How can a small protein grip an exposed β-strand? The backbone needs hydrogen-bond partners in the right register, while the side chains around it, some oily and some polar, each need a suitable neighbour. That was the problem posed by our target, an aldehyde dehydrogenase domain-containing protein from Protostomia.

The target sequence: MSGNVEEIPVVIGCSELKTKDVRYQVMPHNHSHKIAKFYYADKEMIEKAIQVSVATQKEWECSTPIEERIRIWNTAACMMADQYRYELNAATMLGQSKTVIQAEIDSAAELVDFFKFNSYFAKEALKYQPISENPCSTLNSMRYRGLEGFIAAISPFNFTAIGGNLAFTPALMGNSVIWKPSDTAVLSNWIIFKICREAGVPPGVVNFVPADGPVFGDTITASPYLAGINFTGSVP

The starting minibinder: RAYVFIRFDDGKLYVYLMDDNGNIKKLVIDRKIISREQLRELVRKIMEFEGTFEDLLEMIKEFFKKIKKSS

Predicted starting complex, target first:
Amino acid sequence: MSGNVEEIPVVIGCSELKTKDVRYQVMPHNHSHKIAKFYYADKEMIEKAIQVSVATQKEWECSTPIEERIRIWNTAACMMADQYRYELNAATMLGQSKTVIQAEIDSAAELVDFFKFNSYFAKEALKYQPISENPCSTLNSMRYRGLEGFIAAISPFNFTAIGGNLAFTPALMGNSVIWKPSDTAVLSNWIIFKICREAGVPPGVVNFVPADGPVFGDTITASPYLAGINFTGSVP
Amino acid sequence: RAYVFIRFDDGKLYVYLMDDNGNIKKLVIDRKIISREQLRELVRKIMEFEGTFEDLLEMIKEFFKKIKKSS
């Protein structure tokens, strides 16, 4: 498996696209060892992703009730915990130089916990929405309904589960998402993306758009349809 | 690690920050007084920030104060 180079497309709606801007994820301790081949989207493709995301958001929120979304996320969590656990943790280990023990702790298990936790709080927010407006968690604080437009999710380097949470938590809440993975975690993020699509997240709800950071940032912030940005900051 | 969720809703810009323990802070500013360029700068400053969670929160508060004074 480590000898195979996974080829990872840009995914916009139903379309899997390859560009001339070819990139590689390499092993951190052996840069001659490629573990994934992927492609950067240009400005025009990011703008297309915005168009698809805006159109999809209306359909996603209106046609898929929160209970059905919760079932999809719980299915994805089960797949991560069982069927795909080793593959996800191995991709984290290969791309991020984490030990097998750290990979088990930091990637598959953590992401399963995020998906289950977010599903639980989504259900709790529904029960108490008419009576309580006090936020109990980030999901409760961010709203129980999707926002018109799209969310940009920008993944940090060196983490698998954080990237998945940044992209798929807004989607659970009824948003459409344009996900820019990190070059150093693209393989593990791609595995998360595929699991979620297999679990039932429809095309266009989350779009998988590797890109140059400045190009991505400039393009999304110029859009009047930008509903939010999910990312991380460094803290000691 | 600090999770940052910037939301645009009902004419406002919300910045939610969550630490690794799940503690959440919320900052709010009127969307009309923050430009696209200021939003990009805020995101860049947060991504490049080095310091404690409290230092990050204070940096964002000061950023908002400067915008409010110039509006």
């Amino acid at each position: 498996m480590s000898g195979n180079v996974e080829e990872i497309p840009v995914v916009i709606g139903c379309s899997e696209l390859k560009t001339k801007d070819v990139r590689y994820q390499v092993m951190p301790h052996n840069h001659s060892h490629k573990i994934a081949k992927f492609y950067y989207a240009d400005k025009e493709m990011i703008e297309k992703a915005i168009q698809v995301s805006v159109a999809t958001q209306k359909e996603w929120e209106c046609s898929t009730p929160i209970e059905e979304r919760i079932r999809i996320w719980n299915t994805a969590a089960c797949m991560m915990a069982d069927q795909y656990r080793y593959e996800l943790n191995a991709a984290t280990m290969l791309g991020q130089s984490k030990t097998v023990i750290q990979a088990e702790i930091d990637s598959a298990a953590e992401l399963v916990d995020f998906f289950k936790f977010n599903s639980y709080f989504a259900k709790e927010a529904l029960k108490y929405q008419p009576i309580s407006e006090n936020p109990c968690s980030t999901l409760n604080s961010m709203r129980y309904r999707g926002l018109e437009g799209f969310i940009a999710a920008i993944s940090p380097f060196n983490f698998t589960a954080i990237g998945g949470n940044l992209a798929f938590t807004p989607a659970l809440m009824g948003n459409s998402v344009i996900w820019k993975p990190s070059d150093t975690a693209v393989l593990s993020n791609w595995i998360i993306f595929k699991i979620c699509r297999e679990a039932g997240v429809p095309p266009g709800v989350v779009n998988f758009v590797p890109a140059d950071g400045p190009v991505f940032g400039d393009t999304i912030t110029a859009s009047p349809y930008l509903a939010g940005i999910n990312f991380t900051g460094s803290v000691p | 690690r600090a999770y940052v969720f910037i939301r645009f809703d009902d004419g406002k810009l919300y910045v939610y920050l969550m630490d690794d323990n799940g503690n959440i802070k919320k900052l709010v500013i009127d969307r009309k007084i923050i430009s696209r360029e200021q939003l990009r700068e805020l995101v860049r400053k947060i991504m490049e920030f080095e310091g404690t969670f409290e230092d990050l929160l204070e940096m964002i508060k000061e950023f908002f104060k400067k915008i409010k004074k110039s509006s």

All the structures and binding changes here were computed, and none was measured. Residues numbered up to 71 belong to the binder, and those above 100 to the target.

At the start, the binder's first strand paired with the target through backbone hydrogen bonds: A2 to G233, V4 to F231, I6 to I229 and F8 to A227. Its first helix lay alongside, with V43, I46 and M47 against F231, and R40 in a salt bridge with D218. Each mutant was made from the best design so far, which we will call the parent.

## D9E and E50Q

Against the parent, D9E with E50Q likely won on binding. Neither old residue had a steady target contact. E9, on the first strand, now reached the target's L147, plausibly thanks to its extra methylene, while Q50, in a loop, grazed S234. The binder's R7 also gained a hydrogen bond to N230. We could not divide the credit, and both substitutions were carried forward.

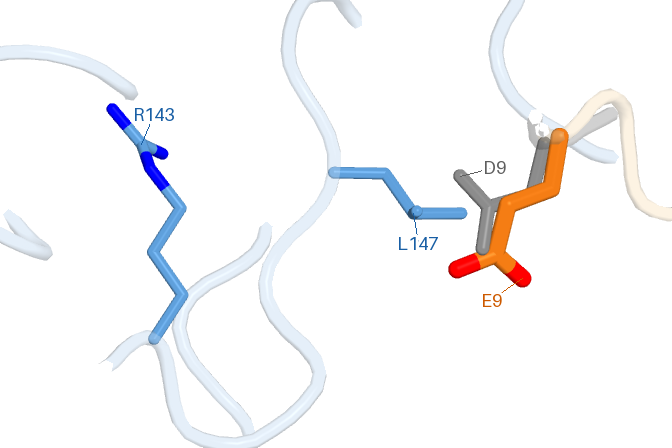
D9E near the target's R143 and L147, with the old side chain gray, the new one orange and target residues blue, as in all the close-ups. Only one of the repeated predictions is pictured each time, with dashes for its possible hydrogen bonds; the discussion ignores those that don't recur across predictions.

## F5H and L39Y

The predicted binding change for F5H with L39Y was a large decrease. On the strand, F5 had rested against the target's N230; histidine hydrogen-bonded to it and reached F117 and F121. On the helix, Y39 kept leucine's contact with T221 and added L226. But R7 lost its hydrogen bond, I6 its packing on I229, and F8 its contact with L226. The new contacts apparently came at the expense of the strand's fit.

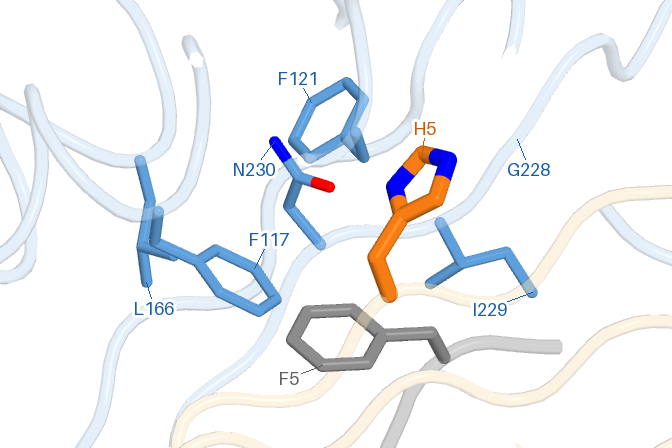
F5H with the target's F117, F121, L166 and G228 to N230.

## V4A and R36Y

Next, the binder received V4A and R36Y. What followed for modelled binding was severe impairment, with no reliable pose to inspect. V4 had both paired with and packed against the target's F231, while R36 lay on T221 and A222. Alanine offers less hydrophobic surface and favors strands less than valine does, which may have mattered, though the tyrosine could also have been responsible.

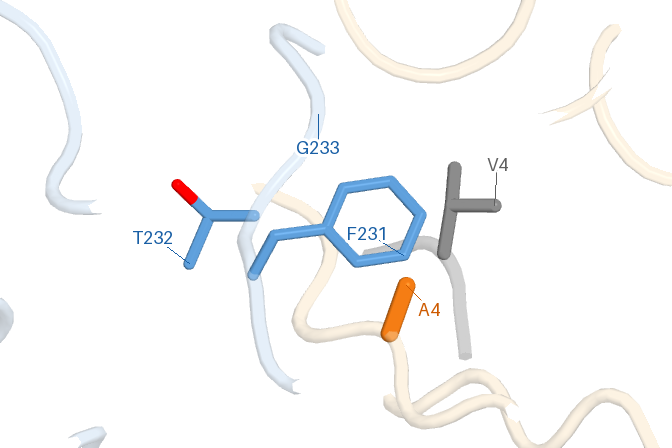
V4A beside the target's F231, T232 and G233.

## L39H, F49K and Q50V

The combination of L39H, F49K and Q50V likely lost to the parent by a wide margin. H39 gave up leucine's hold on the target's T221. In the loop, K49 lost phenylalanine's faint contact with S234, and V50 only brushed G233 and S234. The binder shifted, losing I46's packing on F231 and R7's bond to N230. Replacing two hydrophobic side chains with polar ones may have unseated the helix.

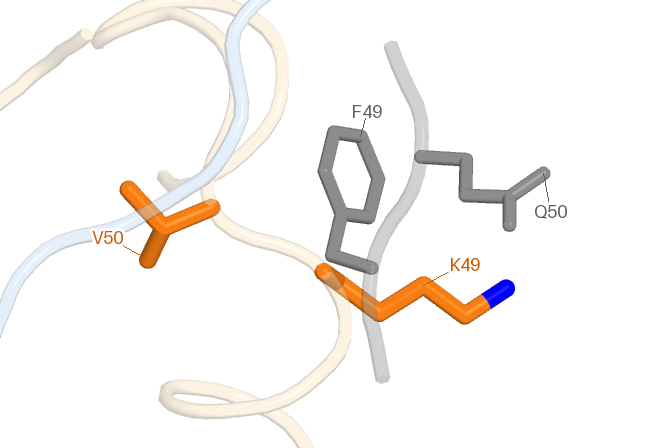
Q50V and F49K, with the old binder laid onto the new pose and no target residue close enough to draw.

## R36V and R40L

For R36V with R40L, computed binding decreased. Both sat on the helix, where V36 kept the target's T221 but let go of A222. L40 packed against G217, D218 and T221, but leucine has no charge to pair with an aspartate. The lost salt bridge to D218 was a plausible cost, as was the loss of R7's hydrogen bond.

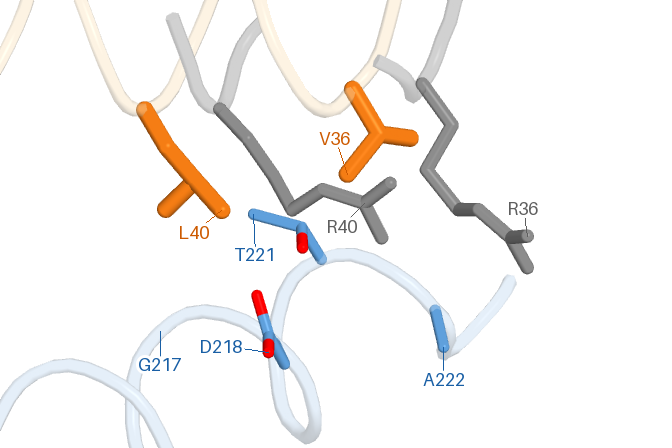
R40L and R36V against the target's G217, D218, T221 and A222.

## R7Y and M47L

We then come to R7Y with M47L, which impaired predicted binding. Where R7 had hydrogen-bonded to the target's N230, tyrosine merely skimmed L147, A227 and G228, and the pose moved. On the helix, L47 kept methionine's partners, I154 and F231. That made the arginine the likelier loss, although it was not tested alone.

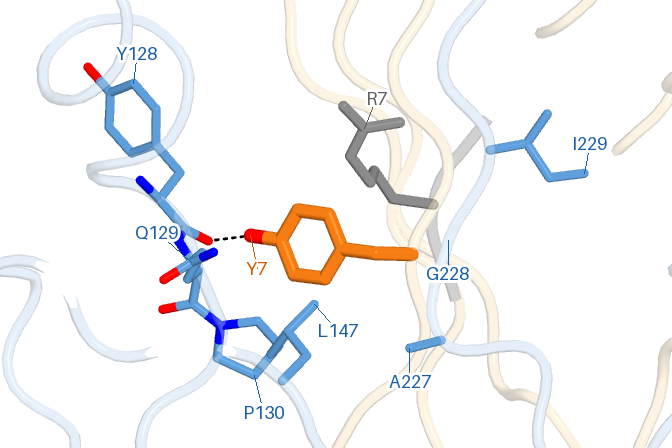
R7Y among target residues including L147, A227, G228 and I229.

## A2I and L39K

Set against the parent, A2I with L39K likely lost heavily on binding. I2 kept alanine's backbone bond to the target's G233 and added packing on V235. K39, however, hardly reached T221, the binder shifted, and I6 came off F231. A charged side chain may have been a poor replacement for leucine against that threonine.

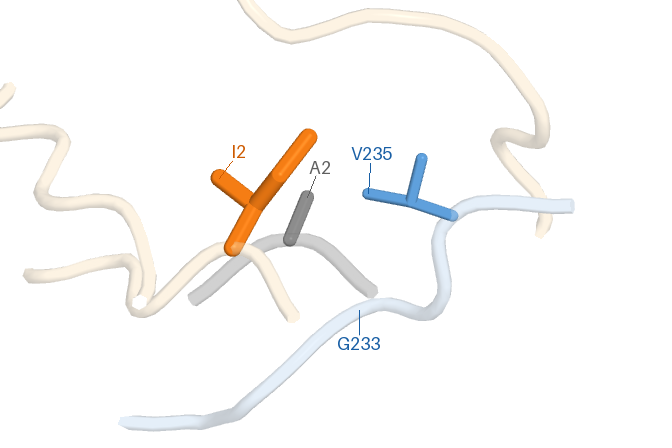
A2I beside the target's G233 and V235.

## I6Y, L39M and G51A

The expected change from I6Y, L39M and G51A was a steep decrease in binding, and the model could not place the binder with confidence. I6 had paired with the target's I229 and packed on I229 and F231, L39 had lain on T221, and the loop's G51 had grazed V235 and P236. Tyrosine may have been too bulky for isoleucine's place, but any of these substitutions could have contributed.

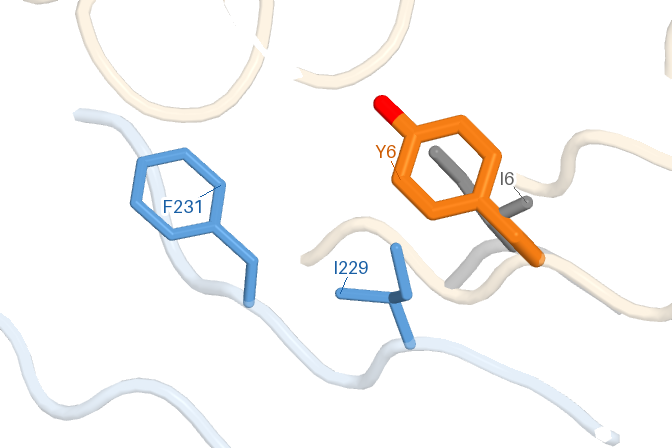
I6Y with the target's I229 and F231.

## R1G and F8L

The binder was changed by R1G and F8L, with essentially no net effect on predicted binding. Glycine gave up R1's packing on the target's F159 and I162 and just touched S234. L8 kept the backbone bond to A227 and the contact with L226, but no longer packed on A227 or G228. R7's bond to N230 went too, while F5 and V43 gained contacts, perhaps in compensation. The parent stayed.

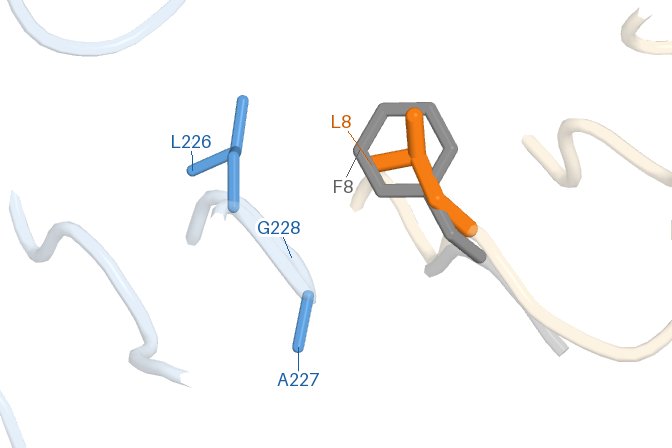
F8L next to the target's L226, A227 and G228.

## I46E and M47L

Against the parent, I46E with M47L likely lost badly on binding, and no dependable pose emerged. Both helix residues had covered the target's F231, with M47 also touching I154. Leucine had preserved those contacts earlier, so suspicion fell mainly on the glutamate: burying a carboxylate against a phenyl ring strips away its water and offers little in return.

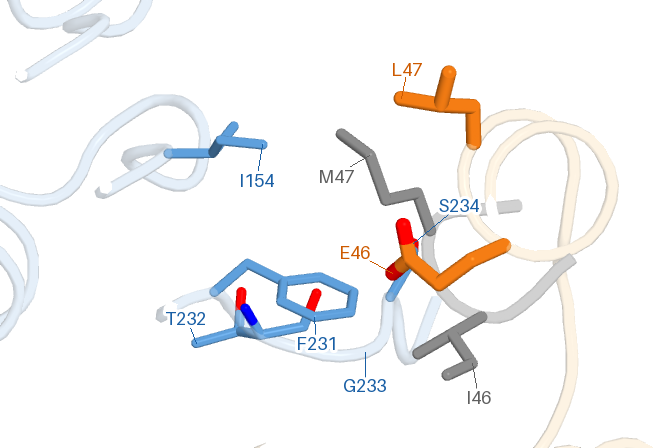
M47L and I46E laid onto the earlier design's pose, near the target's I154 and F231 to S234.

## L39N and Q50Y

For L39N with Q50Y, the computed change was a large decrease in binding. Y50 packed on the target's S234 and P236, where glutamine had only grazed S234. But N39 lost leucine's contact with T221, neighbouring helix contacts rearranged, and R7's bond to N230 disappeared. Every mutant that replaced L39 had fared much worse, suggesting that leucine fitted particularly well, though each carried other substitutions.

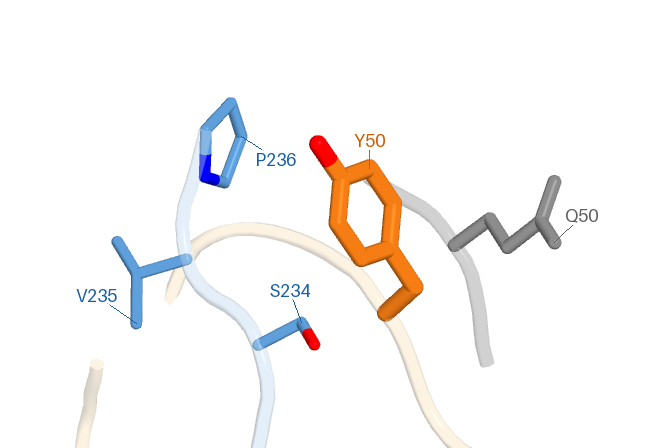
Q50Y by the target's S234, V235 and P236, with the old binder laid onto the new pose.

## R7K and G51A

With R7K and G51A in the binder, the modelled result was impaired binding. Lysine kept the positive charge, yet lay against the target's L147 instead of bonding to N230. A51, like the glycine before it, made only glancing contacts. Arginine's reach and hydrogen-bonding geometry probably counted for more than charge alone.

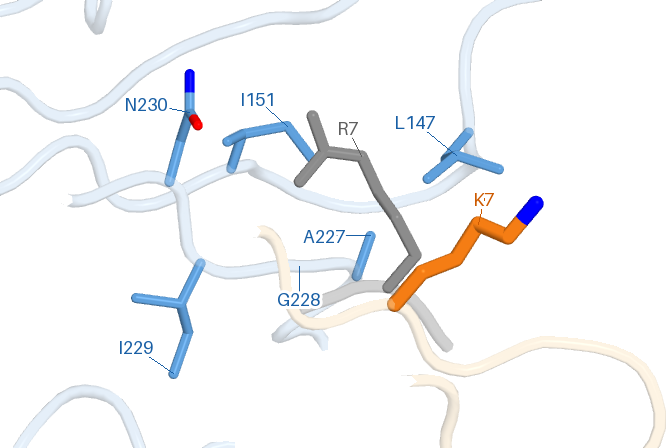
R7K with the target's L147, I151 and A227 to N230.

## V4L and R40Y

V4L with R40Y likely lost to the parent by a long way, leaving no trustworthy pose. The substitutions altered the strand residue on the target's F231 and removed the helix's charged partner for D218. Both smaller and larger residues at position 4 had now appeared in poor mutants, hinting at a snug site, but the lost salt bridge offered another explanation.

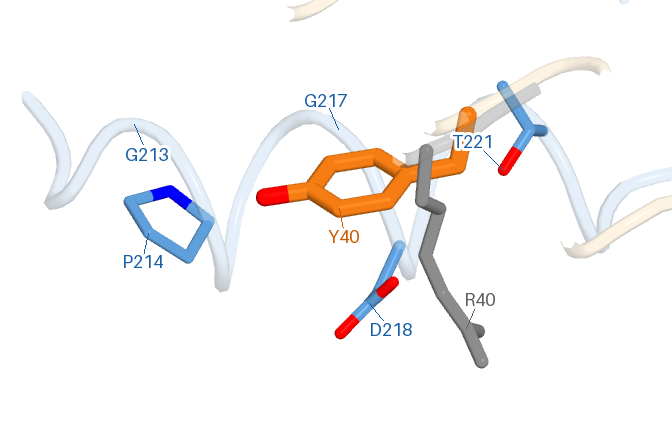
R40Y facing the target's G213, P214, G217, D218 and T221.

## F5Y and M18E

The predicted binding change for F5Y with M18E was an increase. Y5 lay against the target's N230 as phenylalanine had, while position 18, on the second strand, made no steady target contact before or after. R7 gained a hydrogen bond to the backbone of I229, and F8 left G228. The benefit may have been indirect, since the substituted residues' own contacts did not explain it. Both were kept.

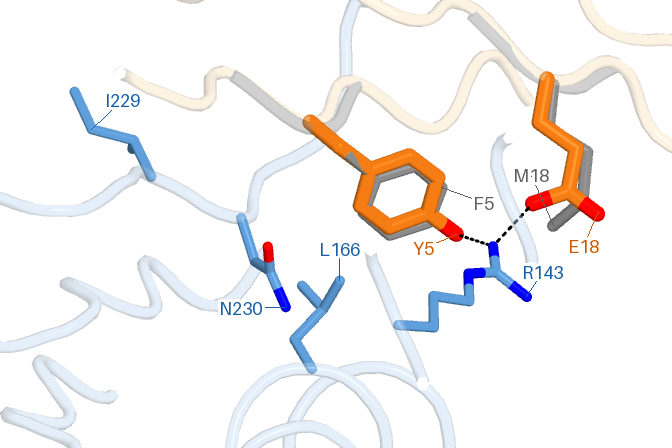
F5Y and M18E with the target's R143, L166, I229 and N230.

## Y3G and R36Q

The new parent was changed by Y3G and R36Q, and what followed was enhanced binding in the model. Y3 had packed on the target's I162 and T232, whereas glycine scarcely touched F231 and T232. Q36 stayed on A222 without arginine's hydrogen bonds to the backbone of T221 and S223. These losses did not account for a gain, a reminder that a contact need not be a net benefit. Both substitutions went forward.

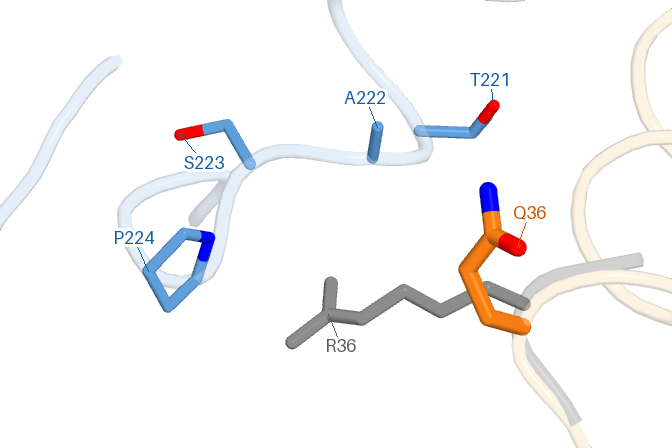
R36Q beside the target's T221, A222, S223 and P224.

## R7F and F8L

Against the parent, R7F with F8L likely lost on binding. R7 had packed on the target's I151 and hydrogen-bonded to N230 and the I229 backbone. Phenylalanine, whose ring has no such donors, lay against R143, Y144 and L147 instead. L8 again held L226 and the backbone bond to A227. New packing by the binder's Y16 and I24 on L139 was evidently not enough.

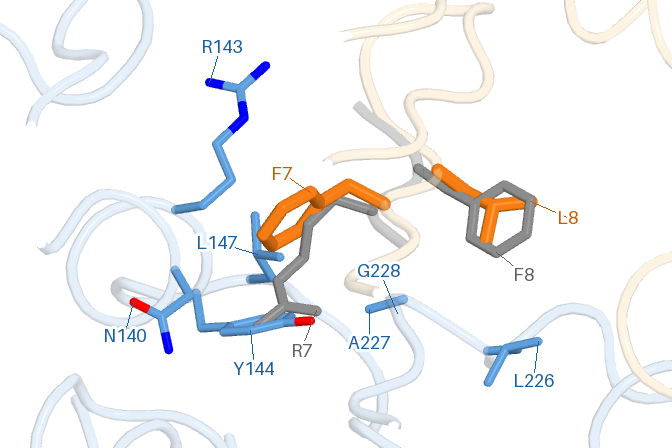
R7F and F8L with target residues including R143, Y144, L147 and L226.

## R7F and D20E

The computed change for R7F with D20E was a decrease in binding. F7 traded arginine's hydrogen bonds for packing on the target's R143, and V43 lost I229. Position 20, in a loop, had no steady target contact with either acid. With F8 intact this time, R7F was the common factor, strengthening the case for arginine.

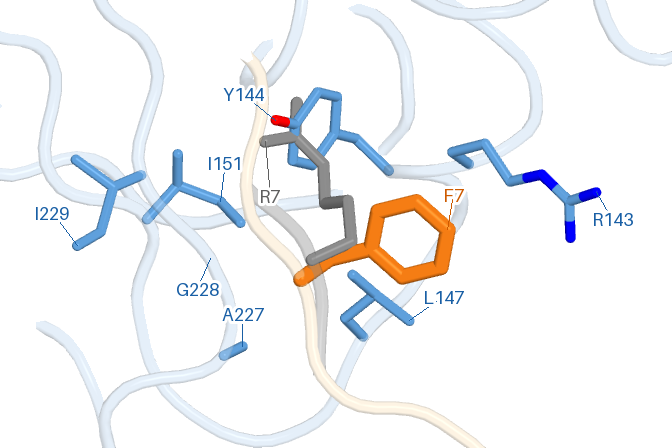
R7F with the target's R143, Y144, L147, I151 and A227 to I229.

## A2I, F8L and L56M

The binder was changed by A2I, F8L and L56M, and the predicted consequence was enhanced binding. I2 again added the target's V235 while keeping its bond to G233. L8 kept L226 and its bond to A227, and position 56, on the second helix, stayed clear of the target. I6 and V43 lost contact with F231. The V235 packing may have helped, but A2I had also appeared in a much poorer mutant with L39K, so its value could not be separated from its context. All three were kept.

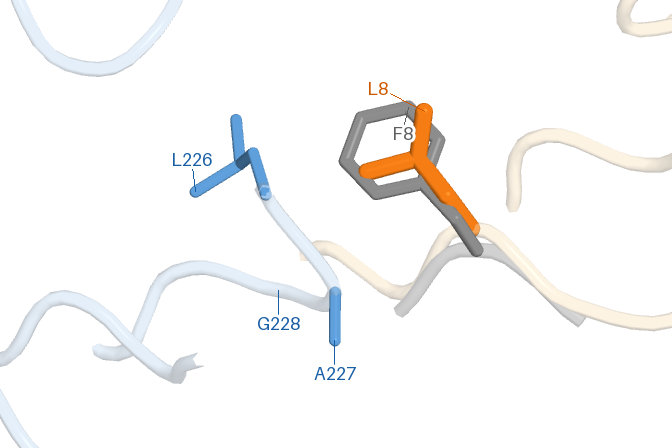
F8L against the target's L226, A227 and G228.

## What this target wants

That last mutant was the best overall, with a confidently modelled interface and far better predicted binding than the start. It carried A2I, Y3G, F5Y, F8L, D9E, M18E, R36Q, E50Q and L56M.

Its sequence: RIGVYIRLEDGKLYVYLEDDNGNIKKLVIDRKIISQEQLRELVRKIMEFQGTFEDMLEMIKEFFKKIKKSS

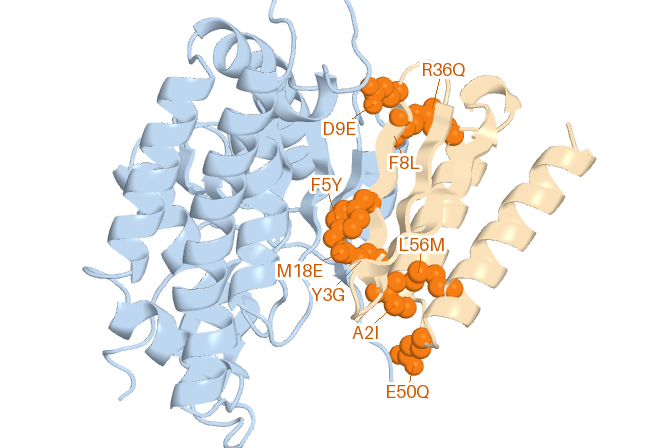
The final complex, with the target pale blue, the binder pale orange and side chains that differ from the start as orange spheres.

The predictions favored a binder strand paired through positions 2, 4, 6 and 8 with the target's G233, F231, I229 and A227. The best design had aliphatic side chains at all four, notably valine at 4 and isoleucine at 6. Between them, the predictions favored an aromatic ring at 5 and arginine at 7, hydrogen-bonded to N230 and the I229 backbone. On the helix, they favored leucine at 39 against T221, arginine at 40 opposite D218, and hydrophobic residues at 43, 46 and 47 over I229, F231 and I154.

Since substitutions always came in groups, the warnings are inferences too. The predictions argued against replacing R7, L39 or R40, resizing V4 or I6, and putting a charge against F231. Extra packing did not rescue mutants that gave up those features.